Designing a nanobody against an Asp/Glu/hydantoin racemase

The target is an Asp/Glu/hydantoin racemase from Rhodobacterales, or possibly one domain of it.

Target sequence: MNQPNQKQVRIGMLTPSSNTVVEPWCFKIVDSFENTSVHFGRVEVLWIDDKEASFSQFYDENMLRGFELLSHVKPTVIGWNGTSASWLGIDQDRILVKEITRRTGYPAVTSTLSIIEALRALKIKKIGLVTPYVNSIQERIINNFSLEKLDCISERHFNLTDNFSFGEVSEDRIESAAEEVVADGAEAVIILCTNLAGAGIAARLEDKTGVPILDSVVLTVWGALRTAGISTSSLEKWSPAISNIL

Starting nanobody, numbered sequentially rather than by an antibody scheme: EVQLVESGGGLVQPGGSLRLSCAASGFTFLFYPMAWFRQAPGKEREGVSGIVTVVGTTYYADSVKGRFTISSDNAKNTVYLQMNSLRPEDTAVYYCAREIGVNLPQIFKSEMGYWGKGTLVTVSS

Predicted structure:
Amino acid sequence: MNQPNQKQVRIGMLTPSSNTVVEPWCFKIVDSFENTSVHFGRVEVLWIDDKEASFSQFYDENMLRGFELLSHVKPTVIGWNGTSASWLGIDQDRILVKEITRRTGYPAVTSTLSIIEALRALKIKKIGLVTPYVNSIQERIINNFSLEKLDCISERHFNLTDNFSFGEVSEDRIESAAEEVVADGAEAVIILCTNLAGAGIAARLEDKTGVPILDSVVLTVWGALRTAGISTSSLEKWSPAISNIL
Amino acid sequence: EVQLVESGGGLVQPGGSLRLSCAASGFTFLFYPMAWFRQAPGKEREGVSGIVTVVGTTYYADSVKGRFTISSDNAKNTVYLQMNSLRPEDTAVYYCAREIGVNLPQIFKSEMGYWGKGTLVTVSS
């Protein structure tokens, strides 16, 4: 039985409709936090390529409606569980979080902005990328991060377009790609997609290599907890590097 | 379908004023900064002004600062360019444009993905 007047932290998370990774891992990650819960909405996202129809899945009235529905749980923070700004433009998410707050009155985070915040707090400029995407999307990501003064010195991508299939990439393939990126000299490796199941291997690989391994699902939860004013030190088992960011 | 429709161009004497409009449809207006570009005959297209529609922050090319004012009516999905103290060198086809995605420091340097058909402004005596 909860004590009267104890503050409840509710994180409202909008998630791509074909994503199978965010929900199971978010539940595991937040299990370490007292009086903290995650609540999910979905928005239609089915495939990622460089065509207008794929780009049009994002940043529209369907996303806004999803955030409005999430506001009904009176959340402490609202999150976008997507890395779409990484190929559509980082400022797209800066506009998004302002619009979420204007419409709902709640603070907002995104996967992409949380990752960038962590990299800056860690003073990392030379990054490595592991993604599921096709080459044209990867090239857009590399360019957009360079505009943020983040130099992608190594990358691996799995050449997939079907968003559901990203969640089927094995942990072994993700870990092998990240190891190659570390070997190429990256100061941090970003598993840049919330539908890549990197949360289960990131901390172990970080311990093995001494290089931060930043999983998008872990980083989105980290961004949400920080925005809610909650200590993130309990995230050590998921990401040692970000657990030490004050 | 993204559509951008300019209006308000015409012939005006030096020192005169014109107001251009851009009606936008087919996308969620507040998610996308809007920009005006212009292209004089034989010249490259150049950025004129931009607005971040959600917050109202504005950008201007040096050549038009103090003379041109960009604004938006977000309820009507419409962007305006008020052009005062017009000069012959302002003669151009004026285009409303939107990026595919959003990179704000690059609004005039970005390759725009969506363009209107343009409206001609002629400044001559």
């Amino acid at each position: 039985m909860n004590q009267p007047n104890q503050k409840q932290v509710r994180i409202g998370m909008l998630t791509p409709s074909s994503n199978t990774v965010v929900e199971p891992w978010c539940f595991k990650i937040v299990d370490s936090f007292e009086n903290t819960s995650v609540h999910f909405g979905r928005v239609e996202v089915l495939w990622i390529d460089d065509k207008e129809a794929s780009f049009s899945q994002f940043y529209d009235e369907n996303m806004l409606r999803g955030f409005e529905l999430l506001s009904h749980v009176k959340p402490t923070v609202i999150g976008w569980n997507g890395t779409s700004a990484s190929w559509l433009g980082i400022d797209q998410d800066r506009i998004l979080v302002k619009e979420i707050t204007r419409r709902t009155g709640y603070p907002a985070v995104t996967s992409t902005l949380s990752i960038i915040e962590a990299l800056r707090a860690l003073k990392i400029k030379k990054i490595g990328l592991v993604t599921p995407y096709v080459n044209s999307i990867q090239e857009r990501i590399i360019n957009n991060f360079s505009l943020e003064k983040l130099d992608c010195i190594s990358e691996r991508h799995f050449n997939l377009t079907d968003n559901f299939s990203f969640g089927e990439v094995s942990e072994d393939r993700i870990e092998s790609a990240a190891e190659e990126v570390v070997a190429d000299g990256a100061e941090a490796v970003i598993i840049l997609c919330t539908n890549l199941a990197g949360a289960g291997i990131a901390a172990r690989l970080e311990d093995k290599t001494g290089v931060p391994i930043l999983d998008s699902v872990v980083l989105t939860v980290w961004g949400a907890l920080r925005t809610a004013g909650i200590s993130t030190s309990s995230l050590e088992k998921w990401s040692p590097a970000i657990s030490n960011i004050l | 379908e993204v559509q951008l429709v300019e209006s308000g161009g015409g012939l005006v004497q030096p020192g005169g004023s014109l107001r251009l409009s851009c009606a936008a449809s087919g996308f969620t207006f507040l998610f996308y900064p809007m920009a005006w570009f212009r292209q004089a005959p034989g010249k490259e297209r150049e950025g004129v002004s931009g607005i971040v529609t959600v917050v109202g922050t504005t950008y201007y090319a040096d050549s038009v600062k103090g003379r041109f004012t960009i604004s938006s009516d977000n309820a009507k999905n419409t962007v305006y360019l008020q052009m005062n103290s017009l000069r012959p060198e302002d003669t151009a086809v004026y285009y409303c444009a939107r990026e595919i995605g959003v990179n704000l420091p690059q609004i005039f340097k970005s390759e725009m993905g969506y363009w209107g058909k343009g409206t001609l402004v002629t400044v001559s005596s």

All structures and binding effects here are computed predictions, and experiments might show something different.

1. What does V102T do to binding? Binder V102, in CDR3, lies against target D91, Q92 and I95, and its backbone forms hydrogen bonds with L88, D91 and Q92. Decline is the prediction, and a large one, so the starting design remains the running best. The variant cannot be placed reliably on the target. Threonine is close to valine in shape, which suggests that its polar hydroxyl is unwelcome here.

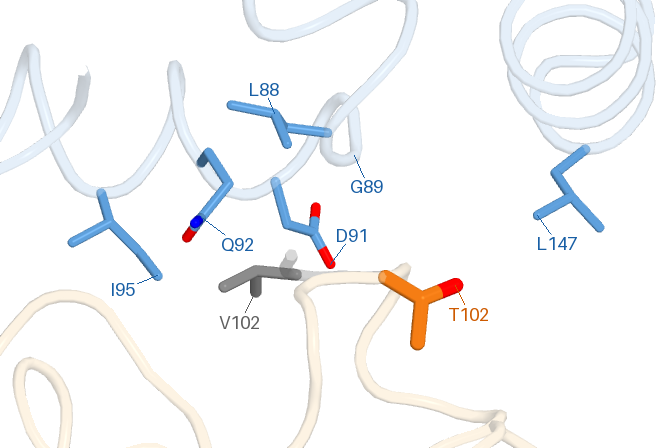
V102T near target L88, D91, Q92 and I95, with the old side chain gray, the new one orange and target residues blue. Each close-up shows one of several predicted models, with close polar atoms joined by dashes; some don't hold up in repeat predictions, and the text doesn't count them.

2. What is the expected effect of P105V, which replaces a CDR3 proline that only grazes target D91? It is expected to enhance binding, and the edit joins the running best. V105 rests against target L147, and binder N103 gains a hydrogen bond to target N144, although binder V102 loses contact with target I95. Valine offers leucine a nonpolar partner, and removing proline may also let the loop settle differently.

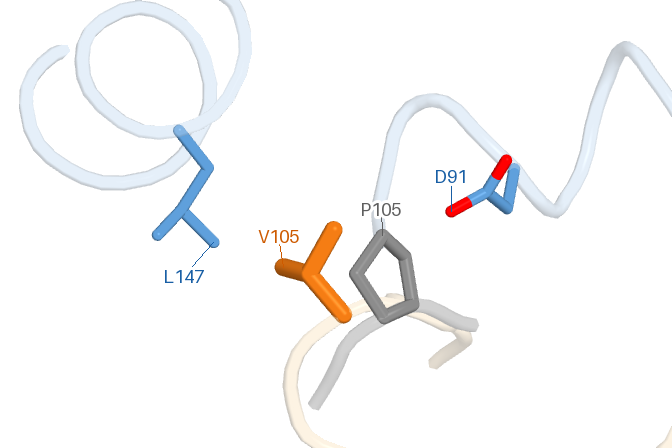
P105V beside target D91 and L147.

3. Does P33L, at a CDR1 proline that sits against target I95, make a weaker or stronger partner? Much weaker, the prediction says, and the edit is dropped. No dependable bound arrangement emerges. Leucine may be too large for the space, or the loop may need proline's rigid backbone.

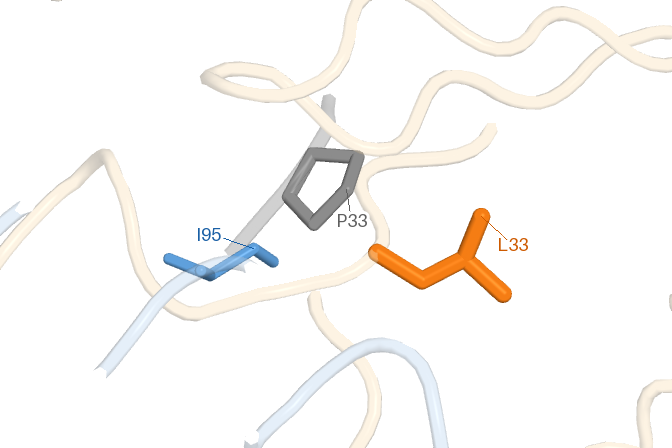
P33L beside target I95.

4. Which word describes the effect of V102W? In the running best, V102 touches target D91 and Q92 and bonds backbone to backbone with L88 and D91. Decline, predicted to be steep, so valine stays. The variant has no trustworthy position on the target. A backbone held this close probably leaves too little room for tryptophan, so both size and polarity seem to matter here.

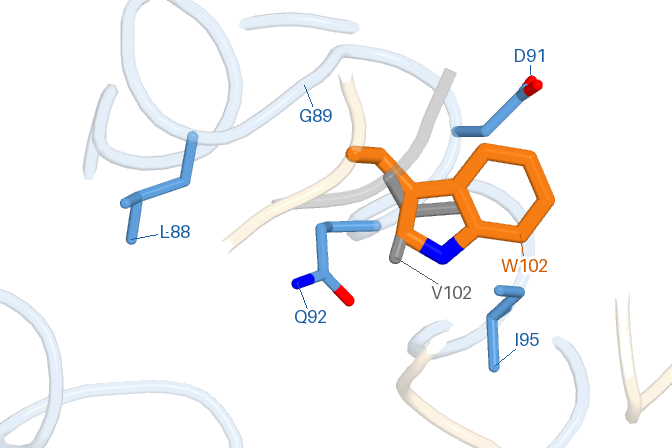
V102W among target L88, D91, Q92 and I95.

5. What should we expect from F31G+V55T? Binder F31, in CDR1, nestles among target Y59, D60, L64, L96 and E99, with a backbone hydrogen bond to Q92, while binder V55, in CDR2, just brushes target K98. Binding is expected to diminish greatly, and neither edit is kept. The complex cannot be modelled with confidence. Losing the well-surrounded aromatic ring is a likely cause, but this round does not separate the edits.

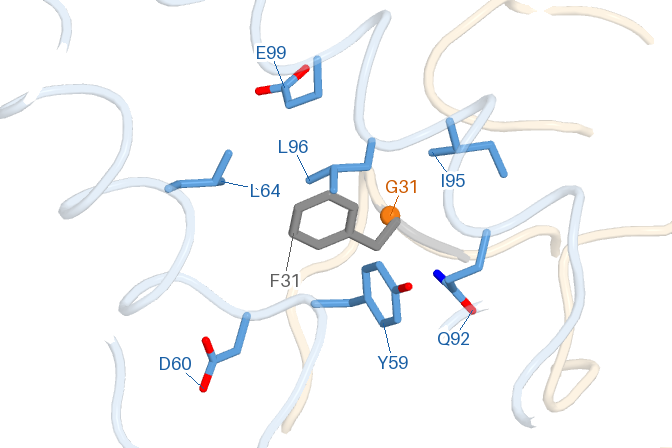
F31G near target Y59, D60, L64 and L96, with the variant overlaid on the earlier design's pose.

6. Is the nanobody a weaker or stronger partner with F31P+P33Y? These edits replace that same ring by target Y59, L64 and L96, and the proline against target I95. Far weaker, as computed, so the running best stands. No convincing binding mode is found. Proline at 31 could distort the loop while leaving the ring's space empty, and tyrosine at 33 could crowd target I95; either or both may be responsible.

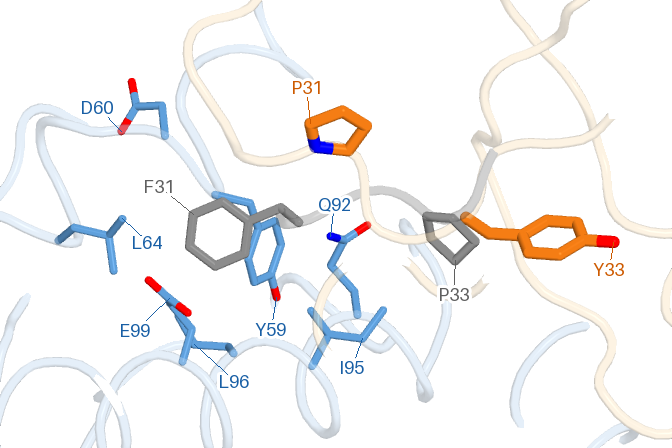
F31P+P33Y near target Y59, L64, I95 and L96, with the variant overlaid on the earlier design's pose.

7. What follows from Y32T+V54R? Binder Y32 touches target Q92, and binder V54, in CDR2, touches target I95 and E99. Decline, according to the prediction, and the pair is set aside. T32 makes no lasting contact, while R54 forms a salt bridge with target E61 but also approaches the positive charge of target R103. The nanobody shifts: its F31 trades target D60 for I95, and its T28 loses a hydrogen bond to the backbone of target E61. The salt bridge apparently cannot repay these combined costs.

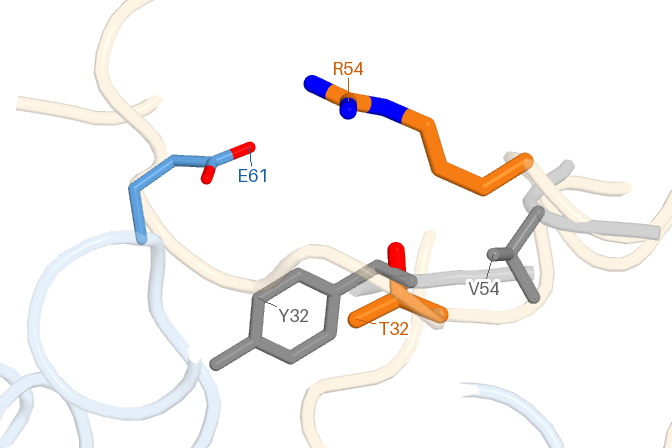
Y32T+V54R with target E61, the old binder overlaid on the new pose.

8. How is F31V alone expected to affect binding? It puts a smaller nonpolar group where the ring meets target Y59, D60, L64, L96 and E99. It is expected to diminish binding sharply, so F31 stays. The variant's placement is too uncertain to read contacts from. This edit isolates position 31 and suggests that being nonpolar is not enough: the site seems to need the reach and broad face of the ring.

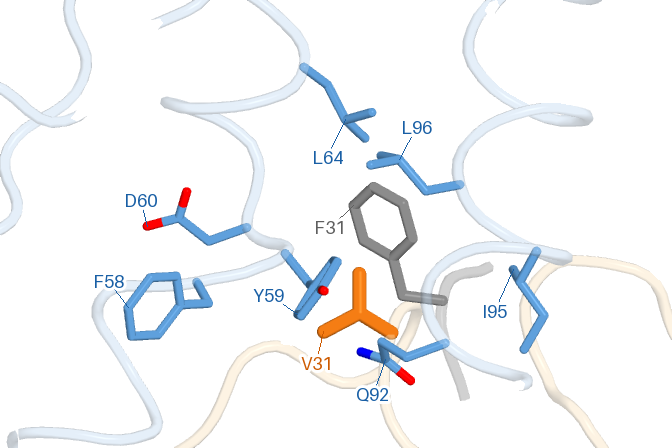
F31V among target F58, Y59, D60, L64 and L96.

9. Does P33D, which puts an acid in place of the proline touching target I95, give a weaker or stronger partner? Much weaker, by prediction, and proline is retained. Again there is no reliable complex to inspect. A charge would suit isoleucine poorly, but nonpolar leucine also fares badly, so proline's compact shape or backbone constraint is the likelier common explanation.

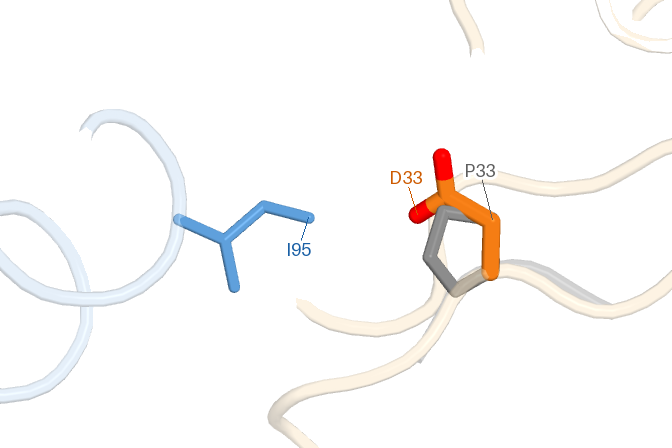
P33D beside target I95, with the variant overlaid on the earlier design's pose.

10. What verdict sums up L30I, at a CDR1 leucine with only glancing contacts to target I95, E99 and R102? Improvement, predicted to be large, and the edit enters the running best alongside P105V. I30 now lies against target E99. Branching closer to the backbone may fit it better to the glutamate's carbon chain, though this modest change in contacts does not fully explain so large a gain.

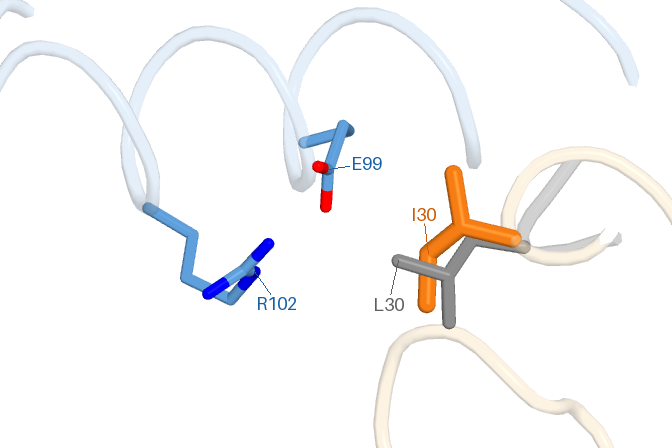
L30I beside target E99 and R102.

11. Briefly, what is expected of V52F+G101Y? Binder V52, in CDR2, leans on target I95, while binder G101, in CDR3, scarcely reaches target L88 and Q92. Binding is expected to fall a long way, and both edits are discarded. Y101 meets target L88 and R140, but F52 holds no consistent contact. Binder P33 loses target I95, and binder F31 picks up that residue while giving up target E99 and its hydrogen bond to Q92. The added bulk seems to disturb CDR1, though neither edit can be blamed alone.

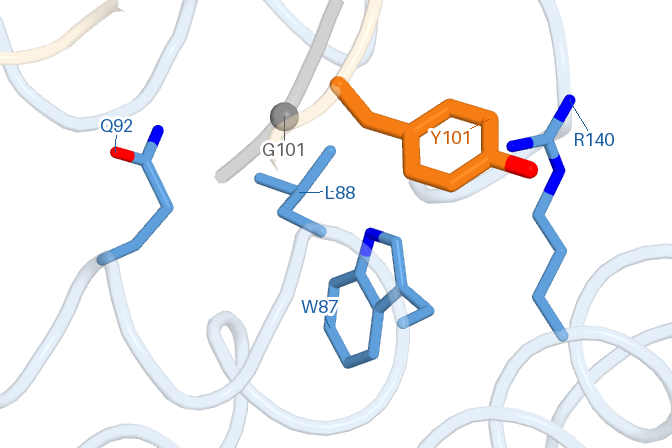
G101Y among target W87, L88, Q92 and R140.

12. Is V102A+G113A a weaker or stronger partner? Binder V102 touches target D91 and Q92 and has backbone bonds to L88 and D91, whereas G113, also in CDR3, has no persistent contact. Stronger, the prediction indicates, and both edits pass into the running best. A102 keeps those contacts and restores the backbone hydrogen bond to target Q92, while A113 still does not engage the target. A smaller nonpolar residue at 102 may let the backbone seat better, but A113 could contribute through loop shape, so the credit goes to the pair.

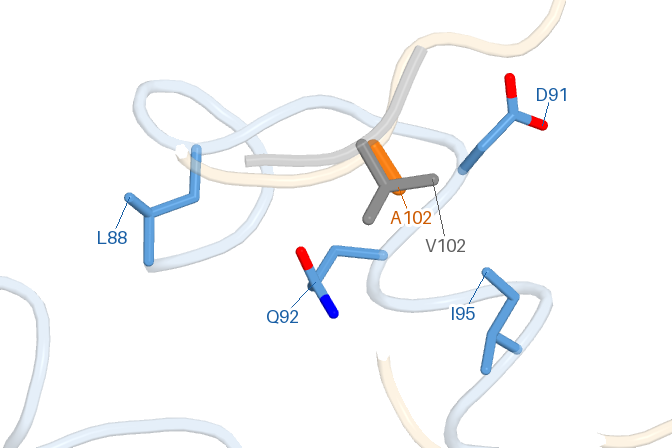
V102A among target L88, D91, Q92 and I95.

13. What is the verdict on I30L+A102V? These edits restore the starting residues where I30 touches target E99 and A102 bonds to target L88, D91 and Q92. Decline, and a large one as computed, so I30 and A102 stay. L30 returns to marginal contacts, and V102 touches target I95 but lacks the hydrogen bond to Q92. This agrees with rounds 10 and 12, although undoing L30I could account for much of the loss by itself.

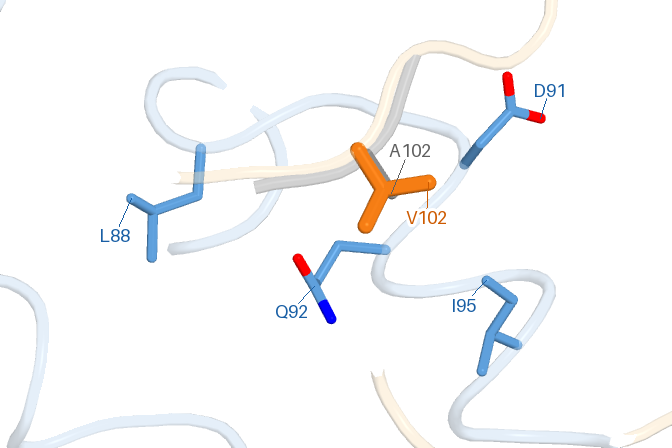
A102V among target L88, D91, Q92 and I95.

14. What effect is expected from N103L, at a CDR3 asparagine that forms a hydrogen bond with target N144 and touches L147? It is expected to diminish binding, so N103 is kept. L103 contacts target G89, N144 and L147, but its side chain cannot form the hydrogen bond. The added packing seems to be worth less than the polar pairing it replaces.

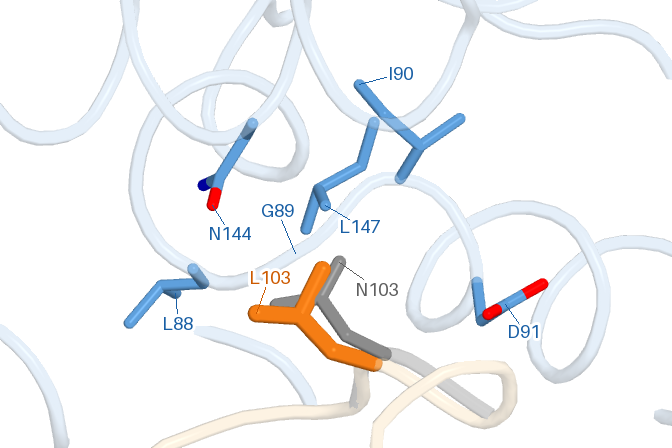
N103L near target G89, N144 and L147.

The best design overall comes from round 12 and carries L30I+V102A+P105V+G113A. It is predicted to bind far better than the starting nanobody, and its interface is modelled with confidence.

Final sequence: EVQLVESGGGLVQPGGSLRLSCAASGFTFIFYPMAWFRQAPGKEREGVSGIVTVVGTTYYADSVKGRFTISSDNAKNTVYLQMNSLRPEDTAVYYCAREIGANLVQIFKSEMAYWGKGTLVTVSS

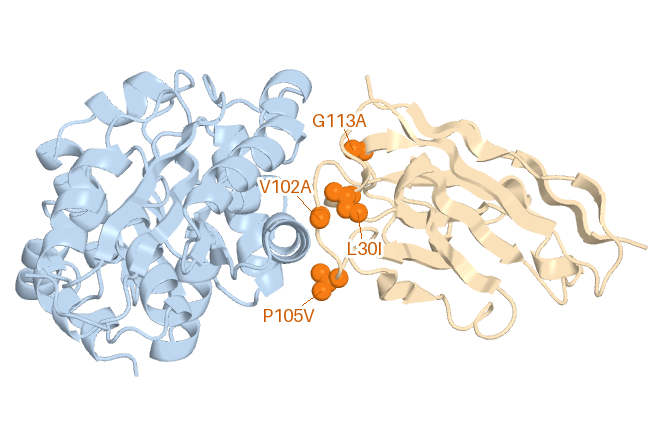
The whole final complex, with the target pale blue, the binder pale orange and the side chains that differ from the start as orange spheres.

The predictions favor a binder that holds this target mainly through CDR1 and CDR3. In CDR1, they favor phenylalanine at 31 against target Y59, L64 and L96, isoleucine at 30 against target E99, and proline at 33 against target I95. Compact valines at binder positions 52, 54 and 55 add CDR2 contacts along the target helix bearing I95, K98 and E99.

In CDR3, they favor a small nonpolar residue at 102, whose backbone bonds to target L88, D91 and Q92; alanine does best, though it is tested only alongside A113. They also favor asparagine at 103 to pair with target N144, and valine at 105 against target L147. Binder T28, I100, L104, Q106 and Y114 make further contacts, but their preferences are untested.

The predictions argue against shrinking binder F31, replacing P33, placing a polar or bulky group at 102, and trading the hydrogen bond of N103 for nonpolar packing. On the weaker evidence of paired edits, they also disfavor large rings at 52 and 101 together, and arginine at 54 combined with threonine at 32.